A binder to this site on the Tat pathway signal sequence domain protein from Veillonellaceae faced a mixed chemical problem. Hydrophobic and aromatic side chains lay among charged groups and exposed backbone, so covering the greasy patches risked burying polar atoms without partners.

The target sequence was: MHVKKIATALFFSVLMTAAVGASGTYWQYDANTQIDMKSAKVSYKSGEKILTFRTVETAEDSISYCTYVYNAAEQTIQLQRMVTKTPTHQYESTFYPESVRTGNATIKARAHMAEMLMQHLGH

The starting design, a 66-residue minibinder built around two helices, was: MAAVDFTDEEFEKLIKELEEQLRELEAKGGASDEYIRELNKLLMDLSIAYLDYSKFRQQQKKAAAA

The two are predicted to dock like this:
């Protein structure tokens, strides 16, 4: 009971502190999402603007480290890699790009976040 | 039939089963590229929905505690 709450609090506290100390710049995009600003890279592939960035996304019993690749010209978003850690286990997933136009609300929200980040970077 | 209330374990099992199916199809060959992309889309959609569901639960817990 209290041991689980203490372990969870320590887990997130250490992770948040280490992330801030290691990078020095995180943007608290919303209550559950921090964008690693130093990870954000804009590149051009065949004239198309590509944004790659990482986030730390927290929930009650988990923390997820996500890498997104956003192609603004093609309107695709890719959760290229997600590593989710819980107090008892972790798992990793990788995916191909998905169309923002036909995506659901959660996909469109990630594309919106990518657009906000790109705008913040002056692109 | 759509189940509205998945437990975390049921959701993770579903994701793992679909990931395993995708890997088996890729290893066997013979499945079309389109079919593989459709399975990948399902997996990505489910994984992000699961993450957002977990965030929603945390937000509800915080609201109740305040």
């Amino acid at each position: 009971m209290h041991v689980k709450k203490i372990a969870t609090a320590l887990f997130f506290s250490v992770l948040m502190t280490a992330a801030v100390g290691a990078s020095g710049t995180y943007w608290q995009y919303d209550a559950n999402t921090q964008i690693d600003m130093k990870s954000a890279k804009v590149s051009y592939k065949s004239g198309e603007k590509i944004l790659t960035f990482r986030t730390v996304e927290t929930a009650e019993d988990s923390i997820s480290y996500c890498t997104y690749v956003y192609n603004a010209a093609e309107q695709t978003i890719q959760l290229q890699r997600m590593v989710t850690k819980t107090p008892t286990h972790q798992y990793e997933s990788t995916f191909y790009p998905e169309s923002v136009r036909t995506g659901n609300a959660t996909i469109k929200a990630r594309a919106h976040m990518a657009e906000m980040l790109m705008q913040h970077l002056g692109h | 039939m759509a189940a509205v209330d998945f437990t975390d374990e049921e959701f993770e099992k579903l994701i793992k089963e679909l990931e395993e199916q995708l890997r088996e199809l890729e290893a066997k060959g013979g499945a079309s590229d389109e079919y593989i992309r459709e399975l990948n889309k399902l997996l990505m959609d489910l994984s992000i929905a699961y993450l957002d569901y977990s965030k929603f639960r945390q937000q509800q817990k915080k609201a109740a505690a305040a």

All structures and binding effects described here were computed, not measured. Every swap was in the binder, and each candidate was built on, and compared with, the current lead.

## Candidate 1: R37Q

The binder's R37, in helix 2, had no steady target contact. Glutamine there was predicted to bind more tightly, and this candidate became the current lead. Q37 made no steady contact either, leaving the gain unexplained.

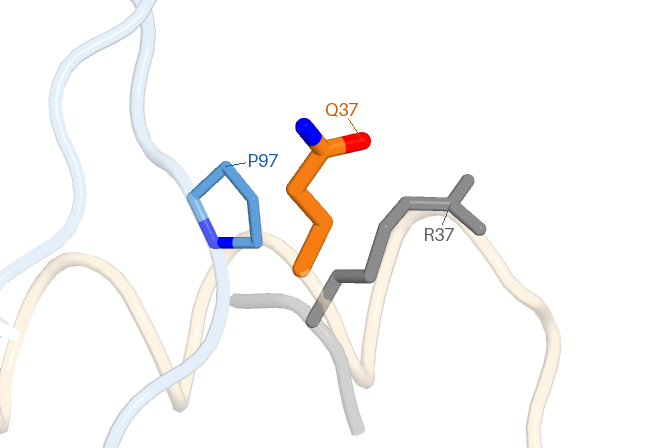
R37Q near target P97, with the old side chain gray, the new one orange and target residues blue. These views use one predicted model apiece and draw its polar contacts as dashes; the description keeps to bonds found in a majority of the models.

## Candidate 2: M44Q

M44, midway along helix 2, packed against the target's I77, Q78, L79, F95 and E98. The swap brought a large predicted loss and was dropped. Q44 hydrogen-bonded to target E98 and the Y96 backbone, but the pose shifted and helix 1 lost contacts. Giving up methionine's hydrophobic packing may have unseated the binder.

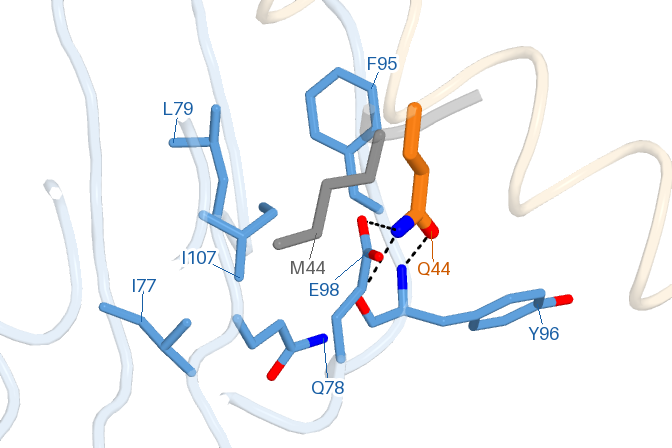
M44Q among target I77, L79, F95, Y96 and E98.

## Candidate 3: E12Y, M44Q, D45K, K62I

In helix 1, E12 touched the target's H89 and Y91. M44 retained its packing, D45 sat near the like-charged target E98, and K62 had no steady partner. Together the swaps were expected to enhance affinity, and all were carried forward.

Y12 packed on target M82, T84 and Y91. Q44 hydrogen-bonded to E98 and the backbones of L79 and Y96, K45 formed a salt bridge with E98, and I62 stayed out of contact. No swap could be credited individually, but glutamine at 44 evidently depended on its setting.

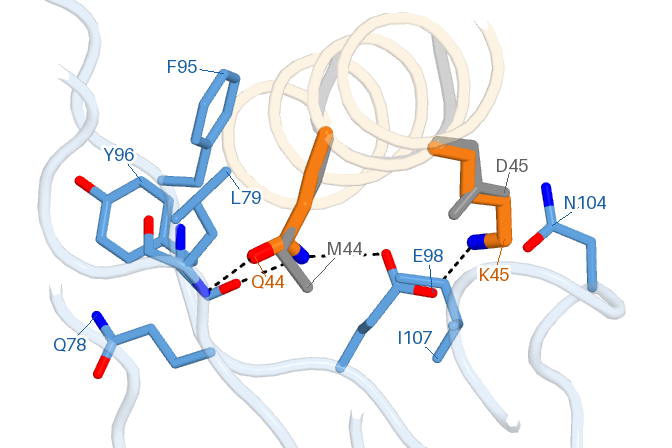
M44Q and D45K near target L79, F95, Y96, E98 and N104.

## Candidate 4: L22W, K45D

L22, in helix 1, lacked a steady contact, while K45 paired with the target's E98 and packed on N104. A predicted gain made this candidate the current lead. W22 lay against target F95 and Y96, and the binder's E19 and R23 gained hydrogen bonds to target T94. The restored D45 again faced a like charge, so the new aromatic packing plausibly outweighed the lost salt bridge, though neither swap was tested alone.

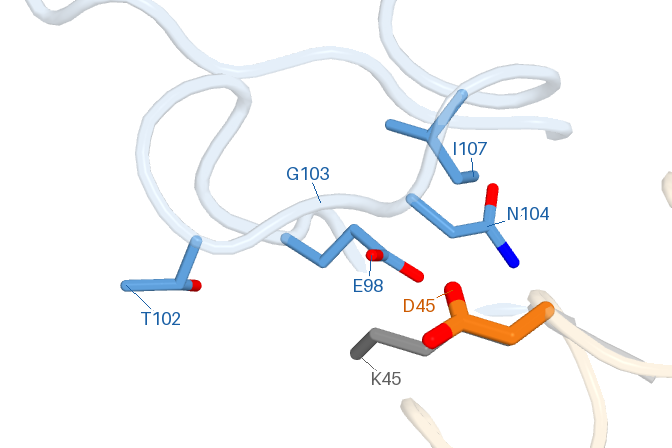
K45D beside target E98, N104 and I107.

## Candidate 5: L51F

L51, in helix 2, rested against the target's E57. With phenylalanine, the design was predicted to bind much more weakly, and leucine stayed. F51 also reached target S64 and M82, but the pose shifted and the binder's E9 lost hydrogen bonds. The ring may have been too bulky.

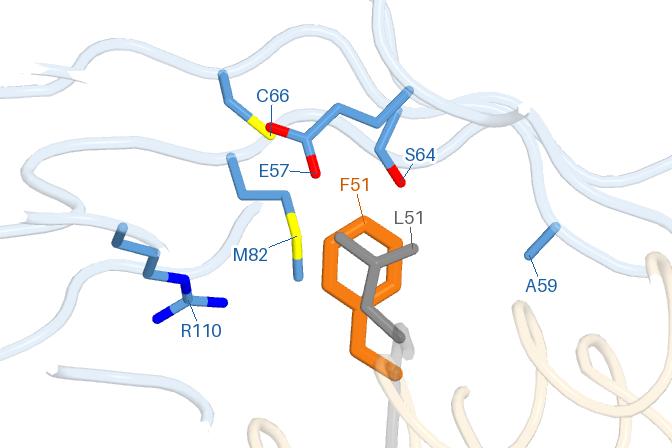
L51F near target E57, S64 and M82.

## Candidate 6: I36A, K55R

I36 only grazed the target's Y96. K55 packed on target N32 and A59, hydrogen-bonded to T33 and formed a salt bridge with E57. The pair was expected to reduce affinity sharply and was discarded. A36 had no steady contact, while R55 added a salt bridge to target D30 but lost packing on E57 and A59. Either a poorer arginine fit or weaker support between the helices could have been responsible.

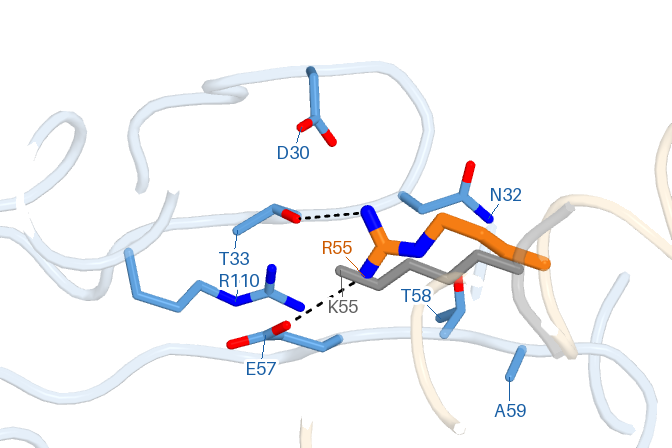
K55R among target D30, N32, T33, E57 and A59.

## Candidate 7: R23V

R23, in helix 1, hydrogen-bonded to the target's T94 and Y96. Valine gave a predicted loss and was not kept. V23 made no steady contact, and the binder's E19 lost its bond to the T94 backbone. A short nonpolar side chain presumably could not sustain this network.

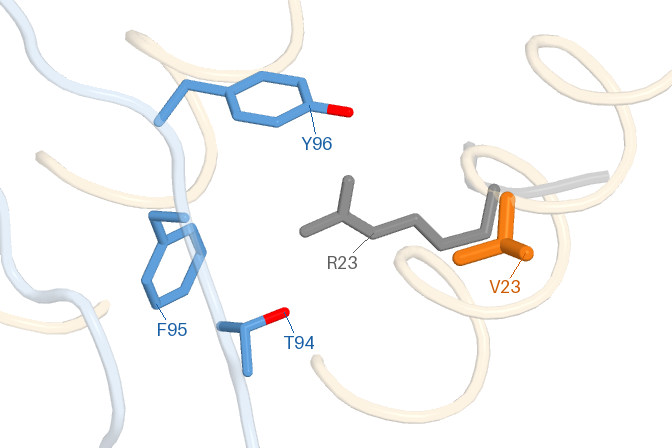
R23V beside target T94, F95 and Y96.

## Candidate 8: L51R

This swap replaced the leucine lying against the target's E57. The predicted loss was large, and the current lead stood. No reliable binding arrangement emerged, so contacts could not be read. Despite the nearby acid, arginine may have been too long, or too close to target R110.

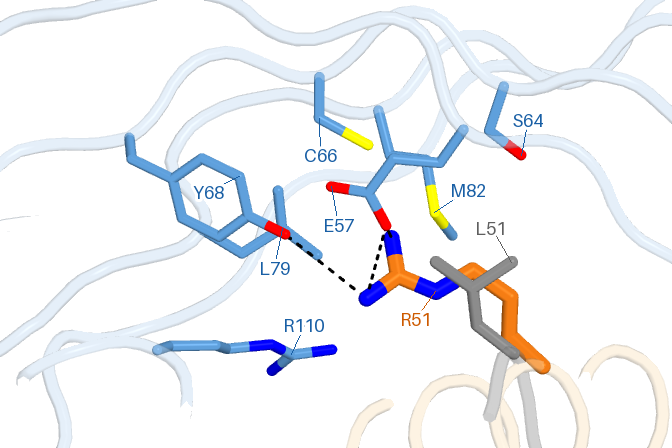
L51R with target E57, L79, M82 and R110.

## Candidate 9: E9W, L51E, K55A, Q58V

E9 hydrogen-bonded to the target's T86, T88, H89 and Y91. L51 and K55 both met target E57, and Q58 bonded to N32 and the A59 backbone. This candidate was predicted to bind far more weakly and was set aside. The binder could not be placed with confidence. Stripping polar contacts from both helices probably contributed, but no single swap could be blamed.

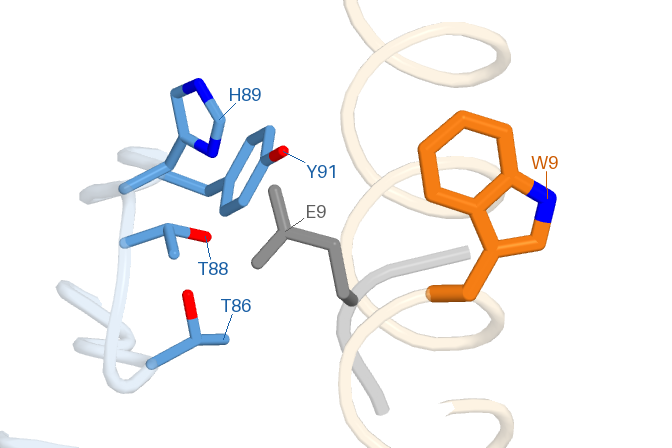
E9W, laid onto the earlier design's pose, near target T86, T88, H89 and Y91.

## Candidate 10: A65S

A65, near the binder's C-terminus, brushed the target's K5. Predicted binding was essentially unchanged, and alanine remained. S65 found no steady partner, suggesting that this position mattered little.

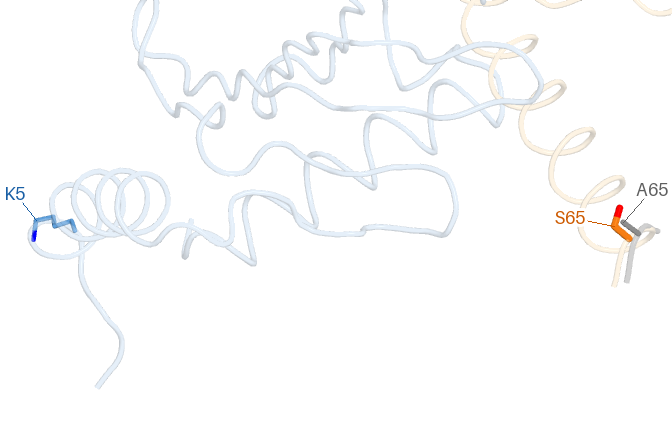
A65S near target K5.

## Candidate 11: N40M

N40, in helix 2, packed on the target's Y96 and hydrogen-bonded to its backbone. Methionine was expected to reduce affinity and was not adopted. M40 still touched Y96 but lacked the bond, and the binder's W22 lost its aromatic packing. The small amide probably both satisfied the backbone and left room for tryptophan.

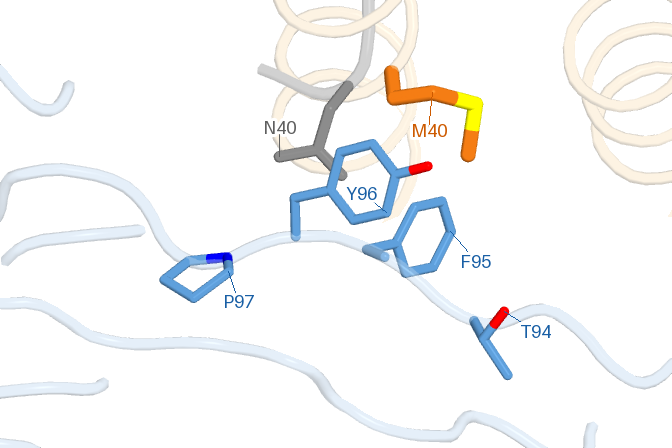
N40M beside target F95, Y96 and P97.

## Candidate 12: E19N, Q44L

E19 hydrogen-bonded to the target's S93 and the T94 backbone, and Q44 to E98 and the L79 and Y96 backbones. The result was a predicted loss, so neither swap was kept. N19 no longer bonded to S93, and L44 added packing on target I107 but made no hydrogen bonds. Lost polar pairing at either position could account for this.

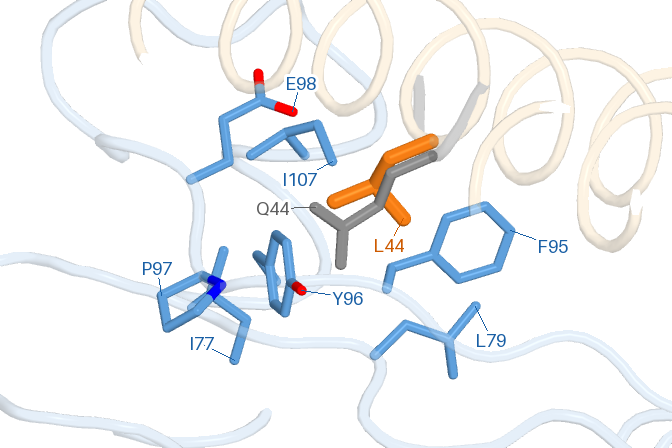
Q44L among target L79, F95, Y96, E98 and I107.

## Candidate 13: S47L

S47, in helix 2, lay against the target's F95. Leucine left expected affinity about level, and serine was retained. L47 additionally reached target M82, but the binder's D8 lost contact with target D61, perhaps cancelling any benefit.

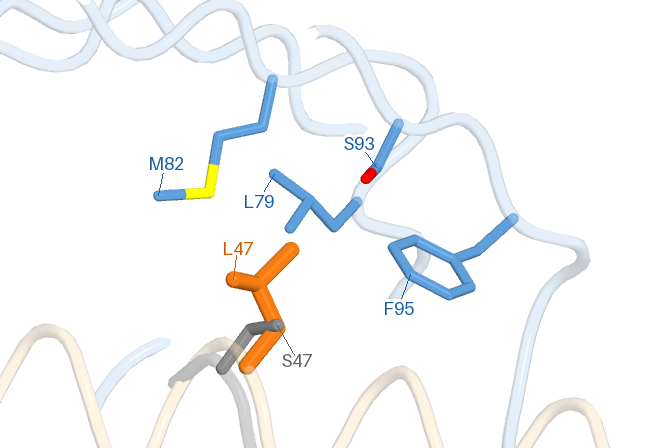
S47L near target M82 and F95.

## Candidate 14: L43I, I48V, L51Q, D52E

L43 packed on the target's F95, I48 on L79, T106 and R110, and L51 on E57, while D52 formed a salt bridge with R110. These helix 2 swaps produced a large predicted loss and were dropped. I43 lost contact, and V48 and E52 kept only target T106. Q51 hydrogen-bonded to E57 and R110, which apparently could not offset the missing packing and salt bridge.

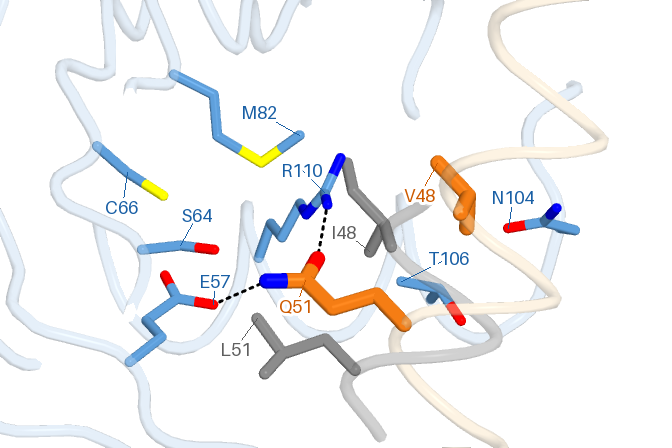
L51Q and I48V near target E57, T106 and R110.

## Candidate 15: I15F, Q37V, L43K, S47P

I15 skimmed the target's S93, Q37 by now bonded to the P97 backbone, and L43 and S47 packed on F95. Predicted binding became much weaker, leaving the current lead in place. The pose shifted, F15 and V37 had no steady partners, and K43 scarcely reached F95, although P47 still touched it. Proline may have distorted the helix, and lysine likely suited this hydrophobic spot poorly.

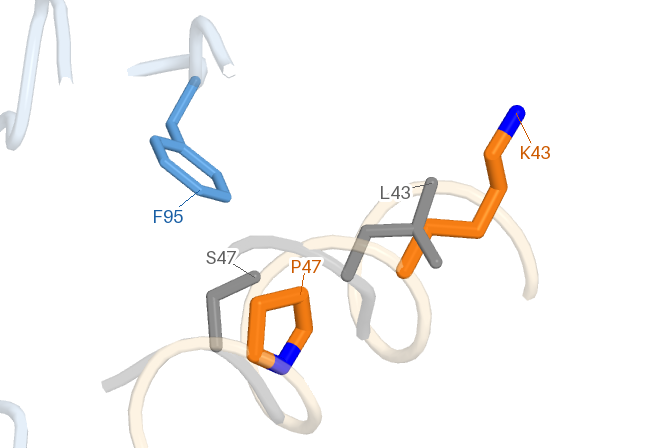
S47P and L43K beside target F95.

## Candidate 16: K13R, R23Q

K13 packed on the target's Y91, and R23 bonded to T94 and Y96. The candidate was predicted to bind more weakly and was not carried forward. R13 preserved the packing, whereas Q23 merely grazed target M1. As with valine, the binder's E19 also lost its T94 bond, pointing to arginine's loss as the likelier cause.

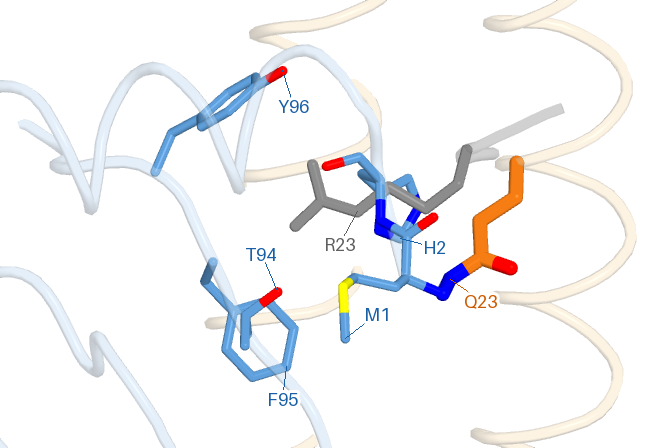
R23Q with target M1, T94 and Y96.

## What this target asked of a binder

Candidate 4 was the best overall, carrying E12Y, L22W, R37Q, M44Q and K62I. It had a confidently modelled interface and was predicted to bind far more tightly than the start.

Its sequence was: MAAVDFTDEEFYKLIKELEEQWRELEAKGGASDEYIQELNKLLQDLSIAYLDYSKFRQQQKIAAAA

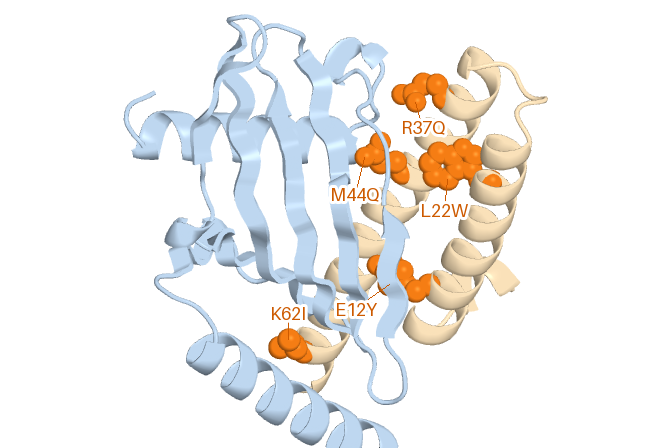
The final complex, with the target pale blue, the binder pale orange and side chains differing from the start as orange spheres.

In helix 1, the predictions favored aromatic side chains at 12, against the target's M82 and Y91, and at 22, against F95 and Y96, although both arrived alongside other swaps. Hydrogen bonders accompanied them: E9 at the target's T86–Y91 stretch, and E19 and the long R23 along S93–Y96.

In helix 2, they favored amides facing exposed target backbone: N40 and, in the right setting, Q44. The binder's L43, I48 and L51 supplied aliphatic packing, while D52 and K55 paired with target R110 and E57, and Q58 bonded to N32. Of these last six, only L51 was varied alone, and every candidate replacing it showed a large predicted loss. Positions 47 and 65 tolerated leucine and serine, respectively.

The predictions argued against bulk or charge at 51, shortening R23, trading backbone hydrogen bonds for hydrophobic contact and, more tentatively, proline within helix 2. An added salt bridge was no guarantee of a predicted gain.